The surface that this antibody Fv covers on its target, aspartate 1-decarboxylase, takes in a short helix and the loops and strands around it.

Target sequence: MRLKILRAKLHQATVTHAALNYHGSLTIDPELMAAVGLHPYEAVTVGNAATGLRGETYVIPGVPGQGQIELNGAMARLGTVGDRLIIMAFADLEPQELPGFKPRVVILDQHNRILEVIDSPPIERAWVDQTPLVDSLGLPSH

Starting design: VH: EVQLQESGPSLVKPSQTLSLTCSVTGDSIDNITWNWIRKFPGNKLEYMGYISKKGKTYYSPSLKSRISITRDTSKNQHYLQLNSVTSEDTATYYCASNSSLSPFLFAYWGQGTTLTVSS VL: DIVMTQSHKFMSTSVGHRVSITCKASQDIYNMLAWYQQKPGQSPKLLIYWASIRHTGVPDRFTGSGSGTDFTLTISNVQSEDLADYFCQQYSSDPRTFGGGTKLEIK

The two are predicted to dock like this:
Amino acid sequence: MRLKILRAKLHQATVTHAALNYHGSLTIDPELMAAVGLHPYEAVTVGNAATGLRGETYVIPGVPGQGQIELNGAMARLGTVGDRLIIMAFADLEPQELPGFKPRVVILDQHNRILEVIDSPPIERAWVDQTPLVDSLGLPSH
Amino acid sequence: EVQLQESGPSLVKPSQTLSLTCSVTGDSIDNITWNWIRKFPGNKLEYMGYISKKGKTYYSPSLKSRISITRDTSKNQHYLQLNSVTSEDTATYYCASNSSLSPFLFAYWGQGTTLTVSS
Amino acid sequence: DIVMTQSHKFMSTSVGHRVSITCKASQDIYNMLAWYQQKPGQSPKLLIYWASIRHTGVPDRFTGSGSGTDFTLTISNVQSEDLADYFCQQYSSDPRTFGGGTKLEIK
């Protein structure tokens, strides 16, 4: 039996481009991919906070430092420039792989800069340990 | 492209306060933290702290009782103040700014200014 | 504080060769690691961040690898201008901390 467990999340990613006449995919800045451990061609679930629409696609890397979040092809129907997305990847884990597992979660500002890197507790401590660790990265406040 | 320049005295006596200025030009919306780092004789680097565009400060715990970082937005300058210096504060002092999407990196550095604490 | 250890203070190589500089973190820092180059008489220059992403303008002969606690900066086809000190830096936890540096000498 394998469980589908959240592995990576980019929270509030701002759409920078949407192009219907292109191959269906989601372009993400490689810095953001690295921050949550996403790989090229990895499958992601995308939710649009503005419209409630959801879709699945694969990720391709953009240019580092540009802050790209681009809806390509049919994904362009999911939202428009300026919309805030929740981008998630999941791992299929056997129960024996659960101890110590924790997702990588990053909160973005409206310019797709990293606002916060969440130090999630491992699964066995997540039942009671809900402490955010924003200060550990020295991130400036908005 | 952002450019940074440190200025201040090259010699300070023990127990005095060190005061350094970082002058900034060519910054953009992407430069959101202004950091101070020092390099000791013997080649060891130490992160000292930052001030953000919104005025939030962070100070490394080893310096927290002695350090102050402030800014003057009209002059586009940031200031390092380190109280009660000793010979152990002799170092080259750099100011630095972040780049791109990761505010905790040091992509742009000033040329550095060497400060000696001596009687 | 997270201690960053660069086990070799000095390394020597020749133009056209390959060299690898190592860095070890005292605890898991994921991929939250940067490499800096400091040439004689110059300020540090960001080379690599997120363990493997090259900063703008950095030649592709510089590659970063590793995750967790063990990291490597590899310089292929070393050039004479690569004479410098190389520092790793973690940004997983404040205070951000640097390795002790590795001085690369070119014969």

All structures and outcomes here are computed, and none has been confirmed by experiment. Numbering runs sequentially along each chain. Binder residues are marked VH or VL, and unmarked ones are the target's. Each variant is built on and compared with the current lead, the best design so far.

Q: VL Tyr30 grazes Lys102 and Arg104, VL Met32 rests on Leu137, and VL Ile53 on Pro30, Glu31 and Pro64. How do VL Y30S, M32Q and I53L alter predicted binding?

A: They boost it, making this the current lead. VL Ser30 hydrogen-bonds to Arg104, VL Gln32 brushes Val117, and VL Leu53 lies along Pro30, Glu31 and Ala34. The new bond and helix contact may both help.

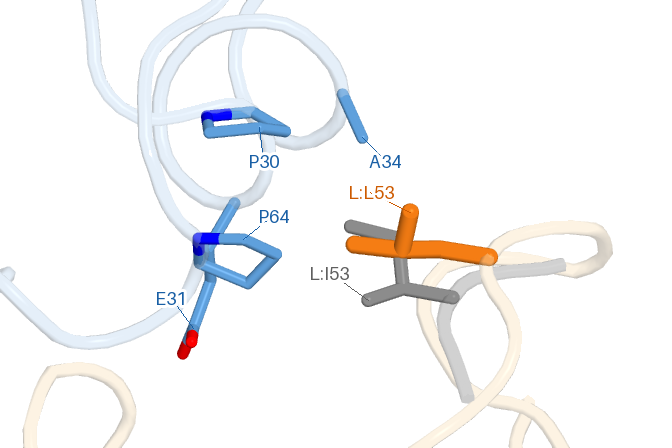
VL I53L beside Pro30, Glu31, Ala34 and Pro64, with the old side chain gray, the new one orange and the target blue. Dashes in these pictures mark polar contacts in a single prediction; the description keeps to bonds found in a majority of the models.

Q: VH Asp30 skims His111 and Arg113, VH Asn31 leans on Arg113, and VH Ser100 and Ser102 hydrogen-bond to the Gly65 backbone and Glu31, respectively. Would VH D30T, N31S, S100R and S102L likely compromise the hold?

A: Yes, severely, the prediction says. No reliable pose emerges. One possible cause is that leucine cannot replace serine's side-chain bond to Glu31.

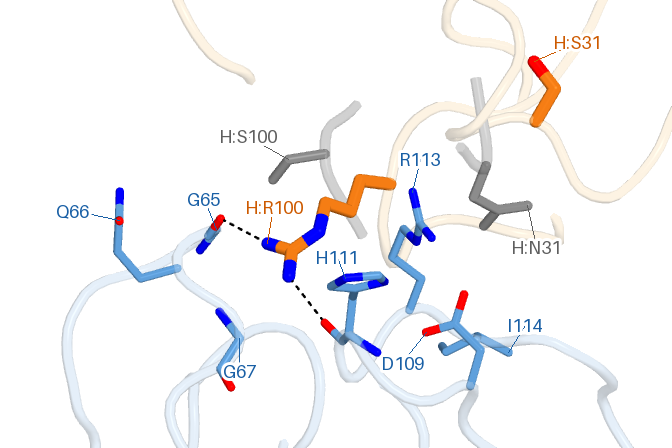
VH S100R and N31S near Gly65, Gln66, His111 and Arg113.

Q: In CDR-H3, VH Leu101 nestles among Asp29, Glu31, Leu32, Gly65, Gly67 and Arg113, bonding backbone to backbone with Ile114, which VH Pro103 grazes. Before I order VH L101K with P103L, do they hurt binding?

A: Yes, predicted binding suffers badly, and the binder cannot be placed confidently. Lysine may suit this snug site poorly, though losing proline could also unsettle the loop.

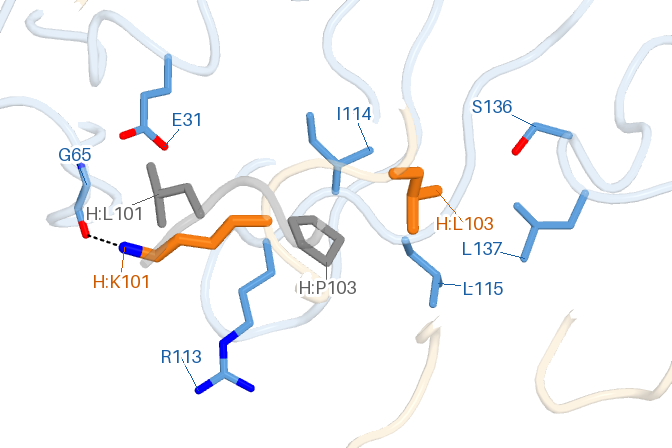
VH L101K and P103L near Glu31, Gly65, Arg113 and Ile114.

Q: VH Ile29, Asp30 and Asn31 all reach Arg113, while VH Leu101 sits between the helix and the Gly65 loop. With VH I29L, D30Y, N31L and L101V, is binding tightened or loosened?

A: Greatly loosened, by the look of the prediction, which yields no dependable pose. Valine may be too short for leucine's site, but the CDR-H1 changes could share the blame.

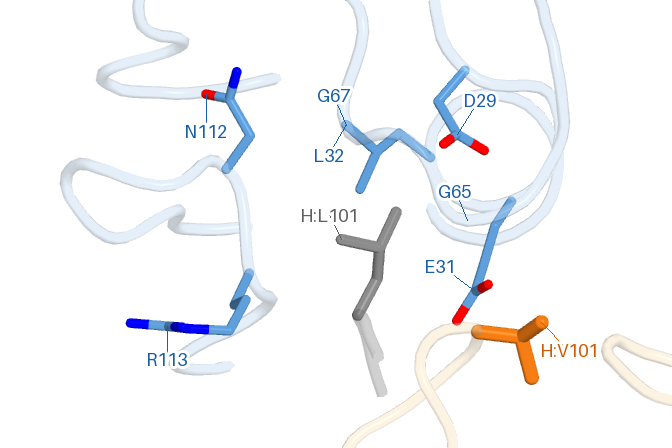
VH L101V, overlaid on the earlier pose, among Asp29, Glu31, Leu32 and Gly65.

Q: VH Asp30 lightly touches His111 and Arg113, VH Ser99 brushes Glu31, and VH Ser100 bonds to the Gly65 backbone. If VH D30T, S99L and S100R were made, would the binder lose grip?

A: No, its predicted grip stays about the same, and the current lead stands. VH Arg100 bonds to the Gly65 and Gln66 backbones, VH Leu99 still brushes Glu31, and VH Thr30 has no lasting contact. Since VH D30T and S100R are tolerated here, suspicion for their earlier setback shifts toward VH N31S or S102L.

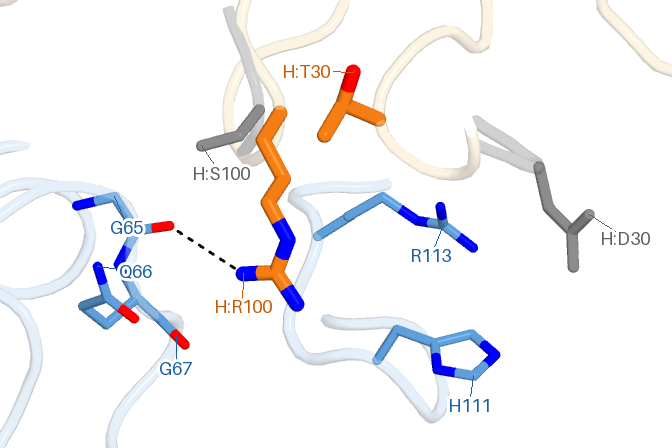
VH S100R and D30T near Gly65, Gln66, His111 and Arg113.

Q: VH Thr33 and Lys53 have no stable contact, VH Ser99 grazes Glu31, and VH Ser100 bonds to Gly65. Judge VH T33D, K53D, S99L and S100R: does binding drop?

A: No, predicted binding climbs, and all four are carried forward. VH Arg100 bonds to the Gly65 backbone and lies against Arg113 despite their like charges. VL Asp28 gains a salt bridge to Lys102, and VL Asn31 a bond to the Ala35 backbone. Neither new aspartate touches the target steadily, so any benefit from them is probably indirect.

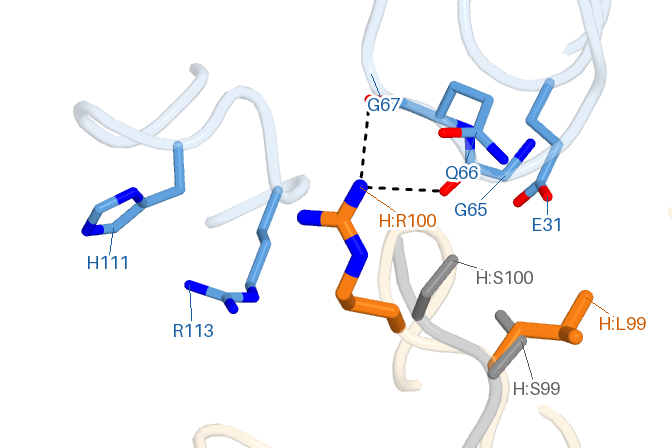
VH S100R and S99L near Glu31, Gly65 and Arg113.

Q: VH Arg100 meets Gly65 and Arg113, and VL Leu53 covers Pro30, Glu31 and Ala34. What do VH R100N and VL L53A do to predicted binding?

A: They leave it about as is, and are not kept. VH Asn100 rests on Gly65, and VL Ala53 just reaches Ala34. Neither larger side chain seems essential, although relief of charge repulsion could mask lost packing.

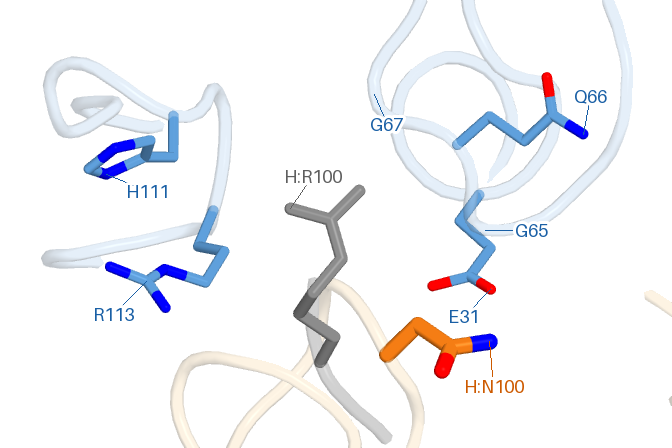
VH R100N near Glu31, Gly65 and Arg113.

Q: VH Pro103 skims Ile114, VL Asp28 pairs with Lys102, VL Trp50 spans Ala34, Ala35, Ile114 and Val117, and VL Leu53 lines the helix. Would VH P103W with VL D28N, W50S and L53I likely compromise the hold?

A: Yes, the modelled hold weakens drastically, leaving no trustworthy pose. Serine cannot cover tryptophan's hydrophobic patch and asparagine cannot form a salt bridge, so either may contribute.

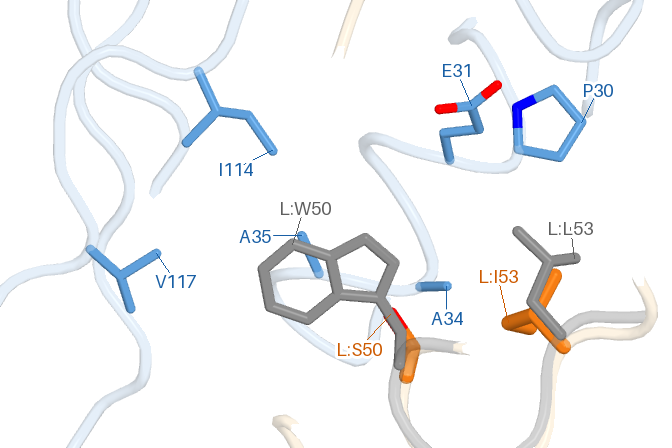
VL W50S and L53I, overlaid on the earlier pose, near Pro30, Ala34, Ala35, Ile114 and Val117.

Q: VH Asp30 grazes Arg113, VH Trp34 makes no regular contact, and VH Leu99 brushes Glu31. Before I order VH D30T, W34S and L99D, do they hurt binding?

A: Yes, predicted binding suffers. None of the new residues holds a contact, and VH Asn31 leaves Arg113. Glu31 may repel the aspartate, and removing tryptophan may deprive CDR-H1 of internal support.

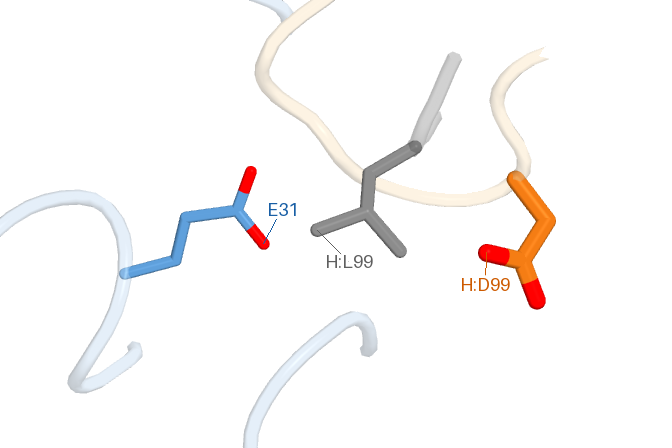
VH L99D beside Glu31.

Q: VH Asn31 lies against Arg113, and VH Leu99 only skims Glu31. With VH N31Q and L99F, is binding tightened or loosened?

A: Loosened, going by the prediction. VH Phe99 presses on Glu31 and contacts appear at His142, but VH Gln31 misses Arg113 and VL Asn31 loses its bond to Ala35. The losses apparently outweigh the gains.

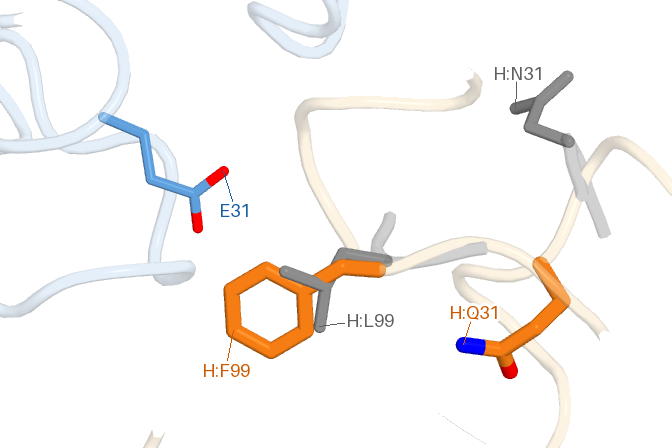
VH N31Q and L99F with Glu31, the earlier binder overlaid on the new pose.

Q: VH Leu99 brushes Glu31, VH Ser102 hydrogen-bonds to it, and VL Asp94 has no steady partner. If VH L99R and S102N were made with VL D94N, would the binder lose grip?

A: Yes, its grip is expected to loosen. VH Arg99 forms a salt bridge with Glu31, but neither new asparagine engages the target, and the bond from VL Asn31 to Ala35 disappears. The added charge pair seemingly cannot repay the lost hydrogen bonds.

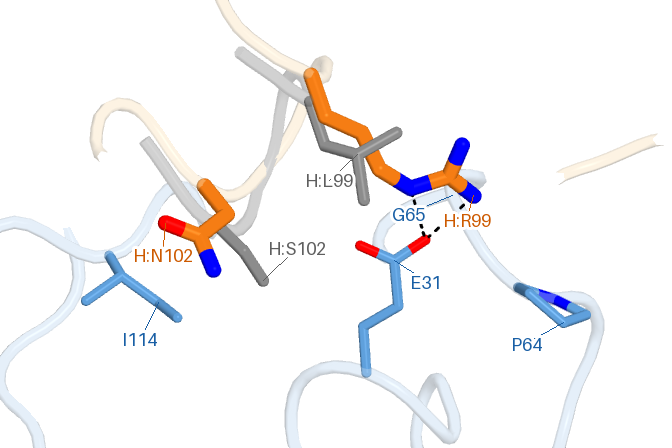
VH L99R and S102N near Glu31, Pro64, Gly65 and Ile114.

Q: VH Leu101 occupies its site by Asp29 and Glu31, VL Asn31 bonds to the Ala34 and Ala35 backbones, and framework VL Tyr49 bonds to and rests on Glu31. Judge VH L101F with VL N31T and Y49G: does binding drop?

A: Yes, predicted binding drops steeply. VH Phe101 keeps the backbone bond to Ile114 but trades Asp29, Glu31 and Arg113 for Gln66 and Asn112. VL Thr31 bonds to Arg104 instead of the helix, and VL Gly49 holds nothing. All three retreat from the helix, which likely explains the fall.

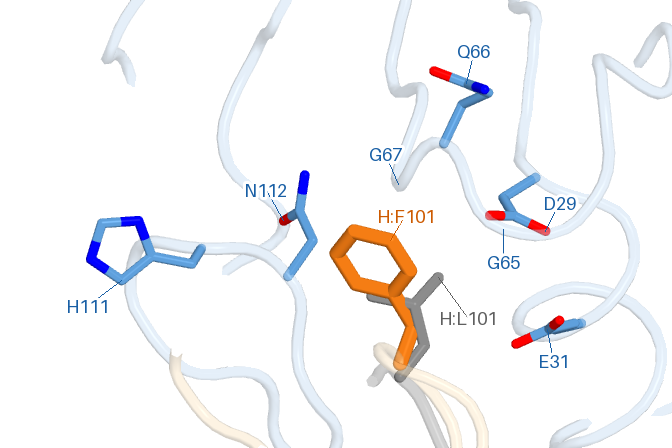
VH L101F near Asp29, Glu31, Gly65, Gln66 and Asn112.

Q: VH Phe104 rests on Ile114, VL Asn31 bonds to the helix backbone, VL Gln32 meets Val117, and VL Trp50 covers the hydrophobic patch. How do VH F104L and VL N31D, Q32I and W50D alter predicted binding?

A: They erode it severely, and no convincing pose remains. Aspartate is a poor match both for backbone carbonyls and for nonpolar surface, a plausible cause.

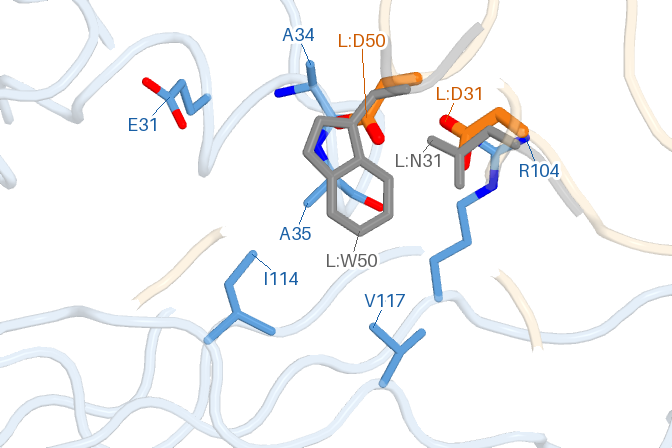
VL W50D and N31D, overlaid on the earlier pose, near Ala34, Ala35, Arg104 and Val117.

Q: VH Pro103 grazes Ile114, and VH Phe104 lies against it. Would VH P103R and F104R likely compromise the hold?

A: Unlikely; the predicted hold tightens, and this becomes the current lead. VH Arg103 only brushes Ile114, and VH Arg104 has no persistent contact. VH Arg100 no longer crowds the like-charged Arg113, but the contacts do not really explain the gain.

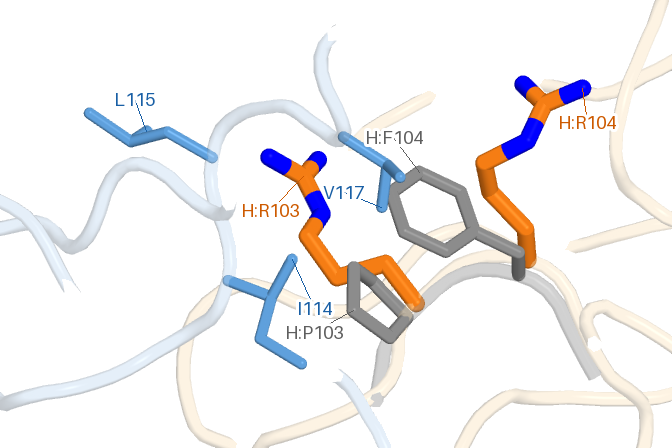
VH P103R and F104R near Ile114, Leu115 and Val117.

Q: VH Leu99 skims Glu31, VH Arg100 bonds to Gly65, and VL Trp50 bridges Ala34 and Ala35 to Ile114 and Val117. Before I order VH L99N and R100H with VL W50Y, do they hurt binding?

A: Yes, predicted binding suffers greatly. VH Asn99 grazes Gly65, VH His100 leans on Glu31, and VL Tyr50 keeps the helix but misses Ile114 and Val117. The VH Ser102 bond and VL Asp28 salt bridge also vanish. Tyrosine may be too small to span the patch, though it is not tested alone.

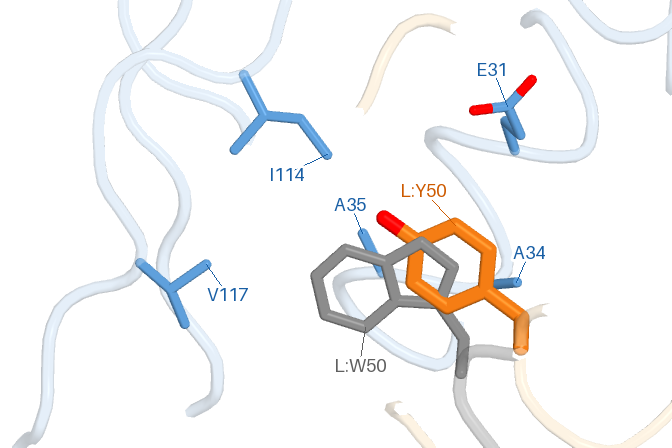
VL W50Y near Glu31, Ala34, Ala35, Ile114 and Val117.

The best design overall is the VH P103R and F104R variant, which also carries VH T33D, K53D, S99L and S100R and VL Y30S, M32Q and I53L. It is predicted to bind far better than the start, with a confidently modelled interface.

Final design: VH: EVQLQESGPSLVKPSQTLSLTCSVTGDSIDNIDWNWIRKFPGNKLEYMGYISDKGKTYYSPSLKSRISITRDTSKNQHYLQLNSVTSEDTATYYCASNLRLSRRLFAYWGQGTTLTVSS VL: DIVMTQSHKFMSTSVGHRVSITCKASQDISNQLAWYQQKPGQSPKLLIYWASLRHTGVPDRFTGSGSGTDFTLTISNVQSEDLADYFCQQYSSDPRTFGGGTKLEIK

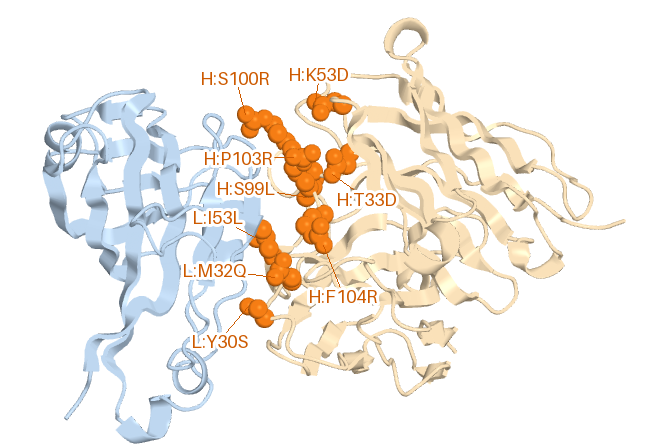
The final complex, with the target pale blue, the binder pale orange and side chains that differ from the start as orange spheres.

Because changes come in groups, what this target wants at each position is inferred. The predictions favor leucine at VH 101, between the helix and the Gly65 loop, and tryptophan at VL 50, reaching from Ala34 and Ala35 to Ile114 and Val117. Around these they favor well-placed polar groups: VH Ser102 and VL Tyr49 for Glu31, VL Asn31 for the helix backbone, VH Asn31 against Arg113, VL Ser30 for Arg104, and VL Asp28 for Lys102. VH 100 and VL 53 allow some variety, and VH 103 and 104 accept arginine together. The predictions argue against resizing or charging the two hydrophobic anchors, placing an acid beside Glu31, and giving up established hydrogen bonds for new contacts nearby.